The target is the Activator of Hsp90 ATPase homologue 1/2-like C-terminal domain-containing protein from Actinomadura.

Target sequence: MSGARHRLTGRLTVALPSGEAFPLFTAQGERRWVPHWEPSFPAPVADDAEPGTVFQTPDRDHGQTTTWIVVDATPGRRIRYARVTPGVSAGTVSVVLEQAGDHSNVTVTYELTALSDDGAAHLRRFADGYPAFLTGWQDAISQALHAETLDNDGQGPTA

Starting minibinder sequence: SRLYKAAVEFLENHPDAEILDKLNGGRSFRLLARNKEKPDRPPLDFMVVVDGDEPKGVRIGGDYFPAEDIDEDDVVDLLREYLDLD

The predicted pose of the binder on its target:
């Protein structure tokens, strides 16, 4: 069903203050926790969170490429992307961080419109599993941070 | 999880399949896999989401199937389909 639109919002927590958590949600920062995340930058990038930044990721199906554009960013607080997978779907992904002491409450919103009947079927299934999708994010981030903490604590100063 | 164990067993025993990574995060059991004959494809992401000891559902290649709709044989069938395995 082409033209179907879904707005999906959910929350996760990150065990870092928002300024430190924010880089996890940039194109390069997602390499720390998204398995096999391979953003490709057509133009050299000094700050991958700068609005206007473009990157591309491979799409699993049909050998297509998803194009991402940073449309807005407030470092430490929010970043919003537009994304297009031709013939499948297009829309936005927004990440908003609110600091809660030494943790961050992170709200993630996908707003996507299907561009084909096959895209609509995939988007409907994605929508049904959106809480599971964010569980995967939270687990992957937590595992990456835990691994980094163990590496650092083994060499850290005694206090 | 029985569903995750079925996936791992199938992929480990299939000559054309390769598990690239496993990731267990407390609420989920995940793996990345590929068809060795199709090395240019991005790896397939497969995840079983759990609530305590009980599976809630399976996420495969961005698609979601509730646990009540899927058994071990269905997991294997989905992996064959999504990885294009015989």
């Amino acid at each position: 069903m082409s033209g179907a639109r879904h707005r999906l919002t959910g929350r996760l927590t990150v065990a870092l203050p928002s300024g430190e958590a924010f880089p996890l949600f940039t194109a390069q920062g997602e390499r720390r926790w998204v398995p096999h995340w391979e953003p490709s930058f057509p133009a050299p990038v000094a700050d991958d969170a700068e609005p206007g930044t473009v990157f591309q990721t491979p799409d699993r199906d049909h050998g297509q490429t998803t194009t991402w554009i940073v449309v807005d960013a407030t470092p430490g607080r929010r970043i919003r992307y537009a994304r297009v997978t031709p013939g499948v779907s297009a829309g936005t992904v927004s990440v908003v961080l609110e600091q809660a002491g030494d943790h961050s409450n992170v709200t993630v919103t996908y707003e996507l419109t299907a561009l084909s009947d096959d895209g609509a079927a995939h988007l409907r299934r994605f929508a049904d599993g959106y809480p599971a999708f964010l569980t995967g994010w939270q687990d992957a981030i937590s595992q990456a941070l835990h691994a980094e903490t163990l590496d650092n604590d083994g060499q850290g100063p005694t206090a | 999880s029985r569903l995750y164990k079925a996936a791992v067993e199938f992929l480990e025993n299939h000559p054309d399949a390769e598990i690239l990574d496993k990731l267990n995060g407390g609420r989920s059991f995940r793996l990345l896999a590929r068809n060795k004959e199709k090395p240019d494809r991005p790896p397939l992401d497969f995840m079983v989401v759990v609530d305590g000891d009980e599976p809630k559902g399976v996420r495969i290649g961005g698609d979601y199937f509730p646990a009540e709709d899927i058994d071990e044989d269905d997991v294997v069938d989905l992996l064959r389909e999504y990885l294009d395995l015989d």

All structures and changes in binding described here are computed predictions, not measurements.

## Variant 1: P42V

P42V, in a binder loop, is predicted to be harmful relative to the starting design, which remains the current lead. Binder P42 rests against target P58 and R60, and its backbone forms a hydrogen bond with R60. Valine is also small and nonpolar, but lacks the ring that restrains proline's backbone. Added loop flexibility may be costly in this sequence, although the variant cannot be placed reliably on the target and the cause is uncertain.

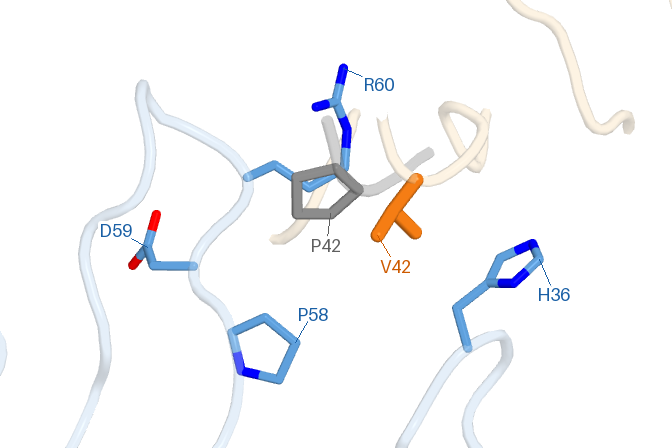
P42V near target H36, P58, D59 and R60, with the old side chain in gray, the new one in orange and target residues in blue. Here and below, any dashes link polar atoms that lie close in one sampled model; only those that persist from model to model count as bonds in the text.

## Variant 2: P43L+M47R

With P43L+M47R, predicted binding is reduced. In the current lead, binder loop residue P43 touches target H36, while M47 on strand 3 lies against target A132 and G136. Such small helical residues offer a flat surface that plausibly suits methionine better than charged arginine. The variant has no dependable binding mode, however, and either substitution could be responsible.

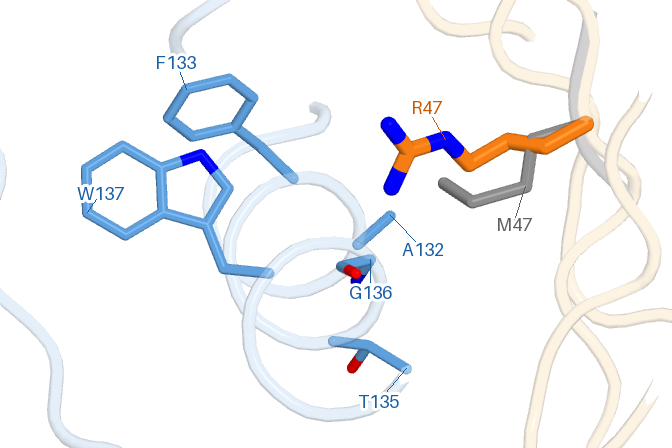
M47R overlaid on the earlier design's pose, near target A132, F133 and G136.

## Variant 3: G25A+L44I+R59K

G25A+L44I+R59K underperforms the current lead in silico. Before substitution, binder G25 in a loop grazes target D139, L44 on strand 3 meets target R60, and R59 on strand 4 lies against target F133. The changes are conservative, but alanine restricts the backbone, isoleucine moves a branch point, and lysine lacks the flat guanidinium group that can stack on an aromatic ring. The modelled complex is too uncertain to show which matters.

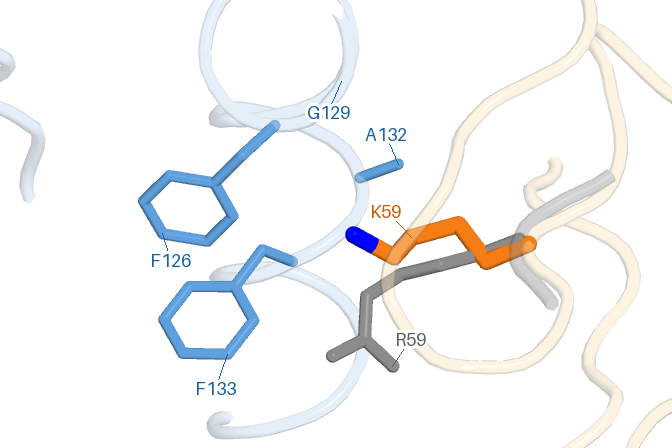
R59K superimposed on the earlier design's pose, with target G129, A132 and F133.

## Variant 4: G25N+L32N

The pair G25N+L32N is predicted to be harmful. Binder L32, on strand 2, covers target P35 and H36, and polar asparagine would probably match these rings less well. Replacing binder G25, at the fringe of the contact with target D139, could also alter its loop. No reliable arrangement of the chains emerges to support either explanation.

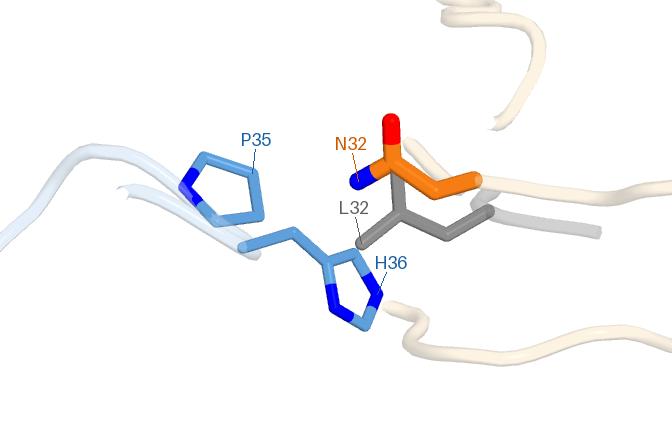
L32N beside target P35 and H36.

## Variant 5: S28L+P43V+R59Q

For S28L+P43V+R59Q, predicted binding is reduced. Binder S28 on strand 2 hydrogen-bonds to target D139 through both backbone and side chain, and leucine has no hydroxyl to offer that carboxylate. The other substitutions remove the proline next to target H36 and the arginine next to target F133. Any of these losses could contribute, and the new contacts cannot be assigned with confidence.

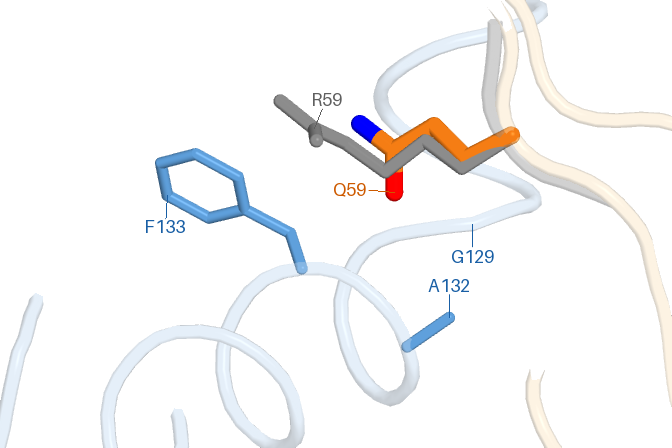
R59Q laid over the earlier design's pose, near target G129, A132 and F133.

## Variant 6: R27E+V49Y

The variant carrying R27E+V49Y underperforms in silico. Binder loop residue R27 leans on target T135 and makes a backbone hydrogen bond to target D139, so glutamate here would bring like charges close together. On strand 3, binder V49 fits against target A132, where tyrosine may be too bulky. Both explanations are inferred from the current lead, because the variant's placement is unresolved.

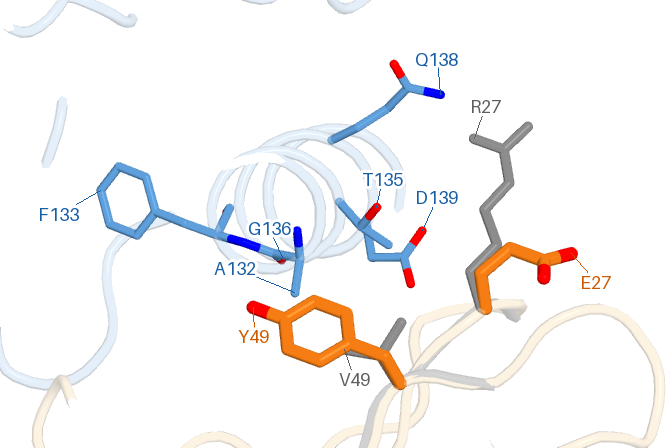
R27E+V49Y overlaid on the earlier design's pose, with target residues including A132, T135 and D139.

## Variant 7: L44Y+R59L+Y64K

Together, L44Y+R59L+Y64K are predicted to be harmful, and the starting design is still the current lead. Binder Y64 on strand 5 spreads across target D128, G129 and A132. Lysine might complement the charge of D128, but cannot supply a broad ring face. The variant also enlarges the side chain facing target R60 and shortens the one facing target F133. It yields no trustworthy complex, and the effects cannot be separated.

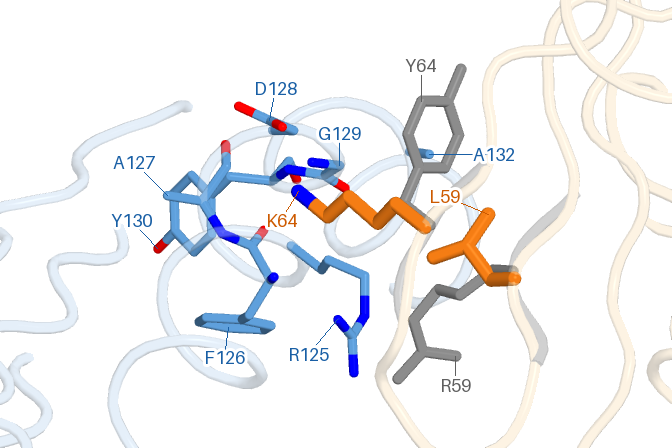
R59L+Y64K placed on the earlier design's pose, near target R125, F126, D128, G129 and A132.

## Variant 8: R41E

With R41E alone, predicted binding is greatly improved. Binder R41, in a loop, only brushes target R60 and carries the same positive charge. Glutamate settles against R60 and forms a salt bridge with it. Exchanging likely repulsion for attraction is a reasonable explanation, and here the gain belongs to a single substitution. The R41E design becomes the current lead.

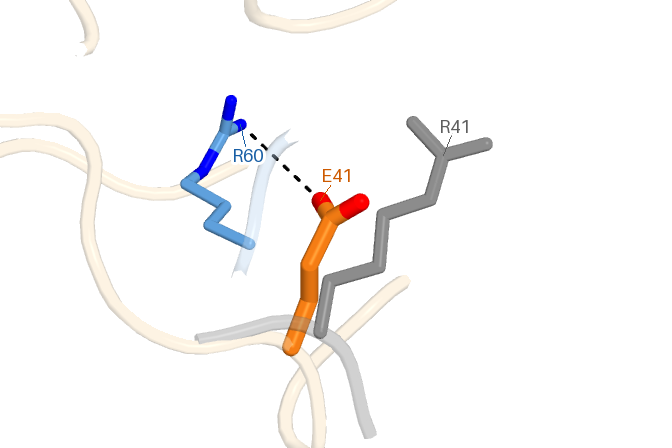
R41E next to target R60.

## Variant 9: Y64V

Added to the R41E design, Y64V is predicted to be strongly harmful. The binder's tyrosine covers target D128, G129 and A132, where glycine leaves the helix backbone exposed to a flat ring. Valine is well suited to a strand but is probably too short to span this patch. The variant cannot be positioned with confidence, and tyrosine is retained.

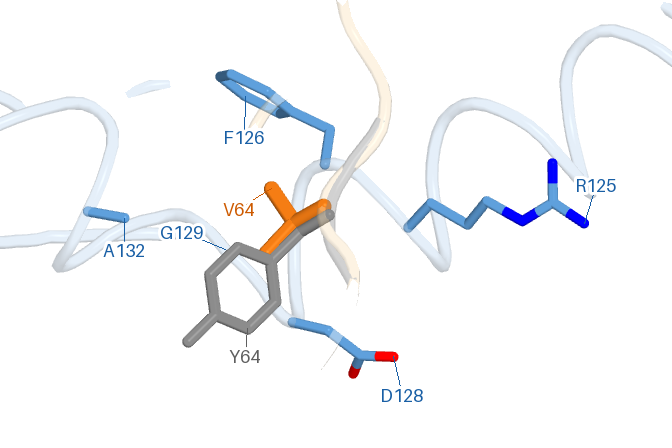
Y64V superimposed on the earlier design's pose, with target R125, F126, D128, G129 and A132.

## Variant 10: Y64L

Y64L underperforms the current lead by a wide margin in silico. Leucine could reach further than valine toward target G129 and A132, yet it too gives no well-defined complex. These single substitutions suggest that hydrophobicity is not enough at binder position 64, and that tyrosine's size, flat shape or hydroxyl is important.

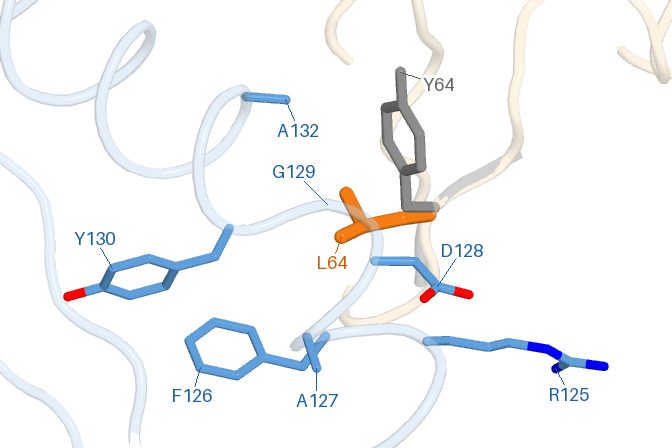
Y64L laid over the earlier design's pose, alongside target R125 to Y130 and A132.

## Variant 11: R27H+L32R+P42F

R27H+L32R+P42F sharply reduces predicted binding. In the current lead, binder R27 contacts target T135 and D139, binder L32 lies by the target's P35 loop, and binder P42 meets target P58 and R60. Histidine shortens the first side chain, arginine adds charge at a nonpolar contact, and phenylalanine may crowd the neighboring salt bridge. With no reliable model of the bound variant, none can be singled out.

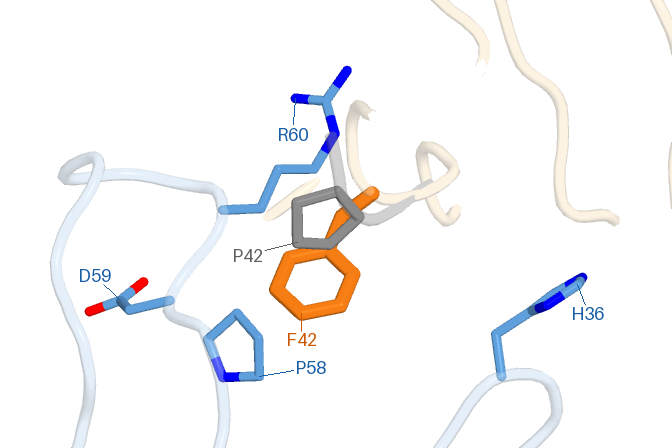
P42F with target H36, P58, D59 and R60.

## Variant 12: N24L+G26D

N24L+G26D is predicted to be helpful. Binder position 24, on strand 1, keeps its backbone hydrogen bond to target Q143. In the adjoining loop, G26 has only marginal contact with target D139, whereas D26 forms a backbone hydrogen bond to it. Since both aspartates are negative, any benefit there more likely comes from loop geometry than from charge, and leucine may also favor the strand. Neither substitution is tested alone, and both join R41E in the current lead.

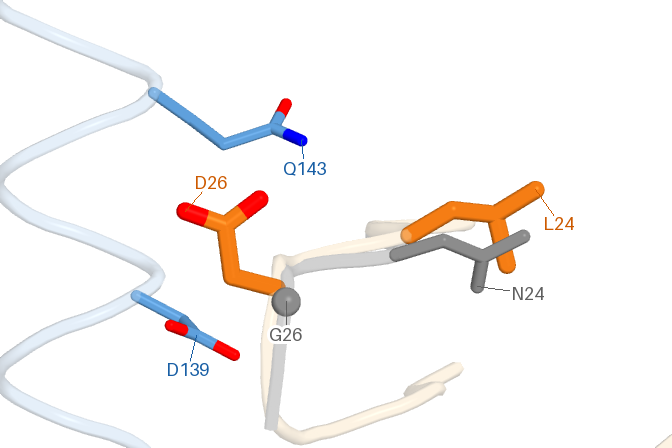
N24L+G26D near target D139 and Q143.

## Variant 13: P43A+L44I

With P43A+L44I, predicted binding is greatly reduced. Binder position 43 loses its contact with target H36, and both A43 and I44 merely skim target R60, against which L44 had packed. Binder E41, although unchanged, loses its packing and salt bridge with R60. Binder R30 also leaves target P35 and gains a hydrogen bond to the backbone of target G136. P43, L44 or both may therefore hold the loop so that E41 reaches its partner. The substitutions are not kept.

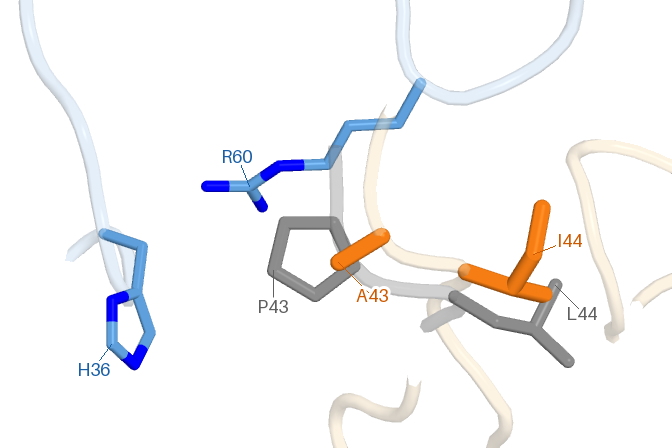
P43A+L44I beside target H36 and R60.

## Variant 14: D21K

D21K, on binder strand 1, is predicted to be harmless, performing about as well as the current lead. Aspartate makes only glancing contact with target P35, and lysine has no persistent partner, consistent with a peripheral site that tolerates charge reversal. The hydrogen bond from binder R30 to the target G136 backbone appears here too, without evident benefit. The current lead stays as it is.

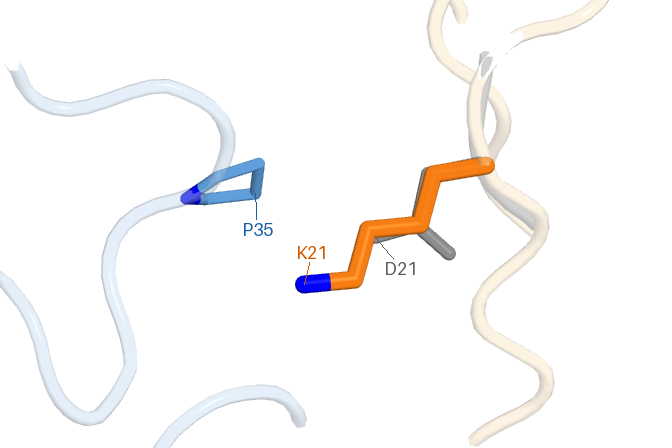
D21K near target P35.

## Variant 15: D21L+L23K

D21L+L23K underperforms markedly in silico and is not carried forward. In the current lead, binder L23 on strand 1 sits against target A140, a nonpolar contact that lysine would probably serve poorly. Binder D21 hardly reaches target P35, making L23K the likelier cause. However, neither substitution is isolated, and the variant's binding mode is undetermined.

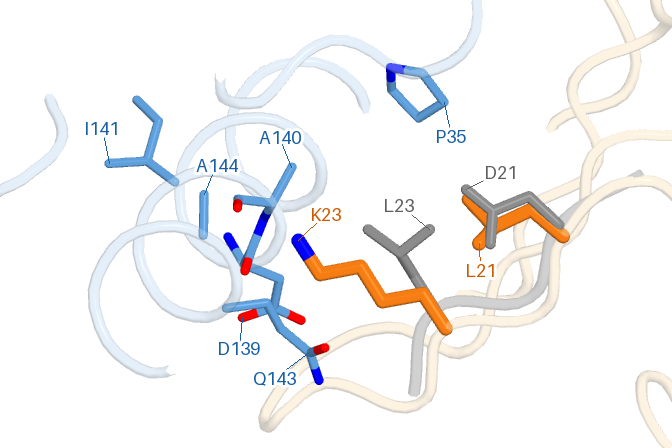
D21L+L23K overlaid on the earlier design's pose, with target residues including P35, A140 and Q143.

## Variant 16: D21K+D26E+P42V

D21K+D26E+P42V outperforms the current lead in silico, and all three substitutions are kept. Binder K21 only grazes target P35, and E26 preserves the backbone hydrogen bond to target D139. Binder V42 takes over proline's packing against target P58 and R60, along with its backbone hydrogen bond to R60. Binder R30 gains the hydrogen bond to the target G136 backbone, but that also occurs in variants 13 and 14, so the contacts do not explain the gain.

D21K alone leaves predicted binding unchanged, P42V alone reduces it in the starting design, and D26E is never tested separately. The effect of valine may depend on its surroundings, which now include binder E41, or the other substitutions may outweigh its cost.

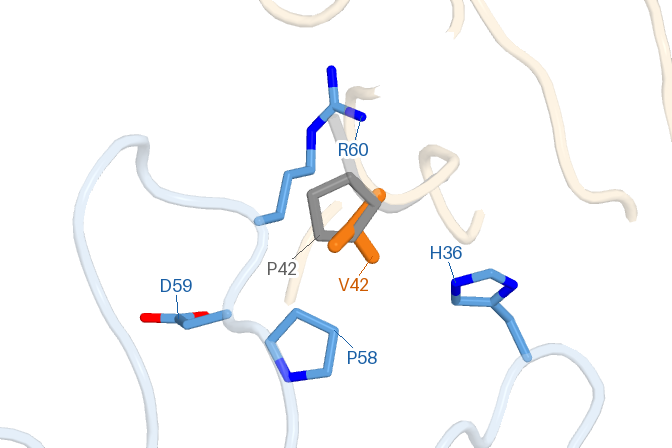
P42V alongside target H36, P58, D59 and R60.

## Final design and target preferences

Variant 16 is the best design overall. It differs from the start by D21K+N24L+G26E+R41E+P42V, with greatly improved predicted binding and a confidently modelled interface.

Final minibinder sequence: SRLYKAAVEFLENHPDAEILKKLLGERSFRLLARNKEKPDEVPLDFMVVVDGDEPKGVRIGGDYFPAEDIDEDDVVDLLREYLDLD

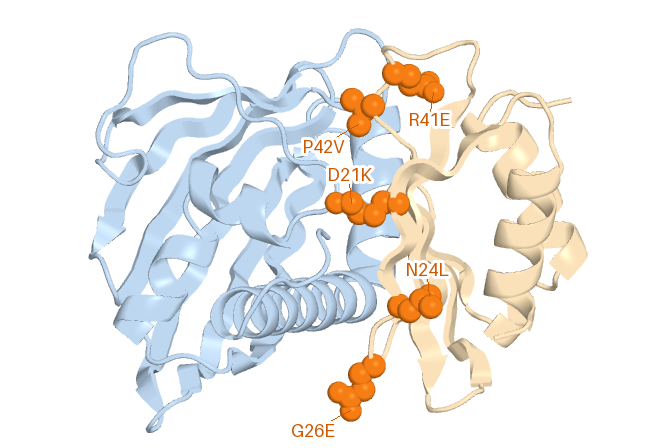
The whole final complex, with the target in pale blue, the binder in pale orange and side chains that differ from the start as orange spheres.

At target R60, the predictions favor an acidic partner, binder E41, accompanied by a compact residue at 42 and by P43 and L44. On the target helix at G129 and A132, they favor binder Y64 over aliphatic replacements. The preferences at 41 and 64 are the best supported, as each rests on large effects of single substitutions.

The remaining preferences are inferred from contacts and combined substitutions. Nonpolar binder residues suit target P35 (L23 and L32) and the flat surface at target A132 and G136 (M47 and V49). Target D139 and Q143 are met by backbone hydrogen bonds from binder positions 24 and 26 to 28, with the S28 hydroxyl also engaging D139. Binder R59 lies on target F133, and binder D63 pairs with target R125. The predictions argue against arginine at binder position 41, polar or charged residues at 23, 32 and 47, bulky rings at 42 and 49, and even modest changes at 43 and 44 that may pull E41 away from target R60.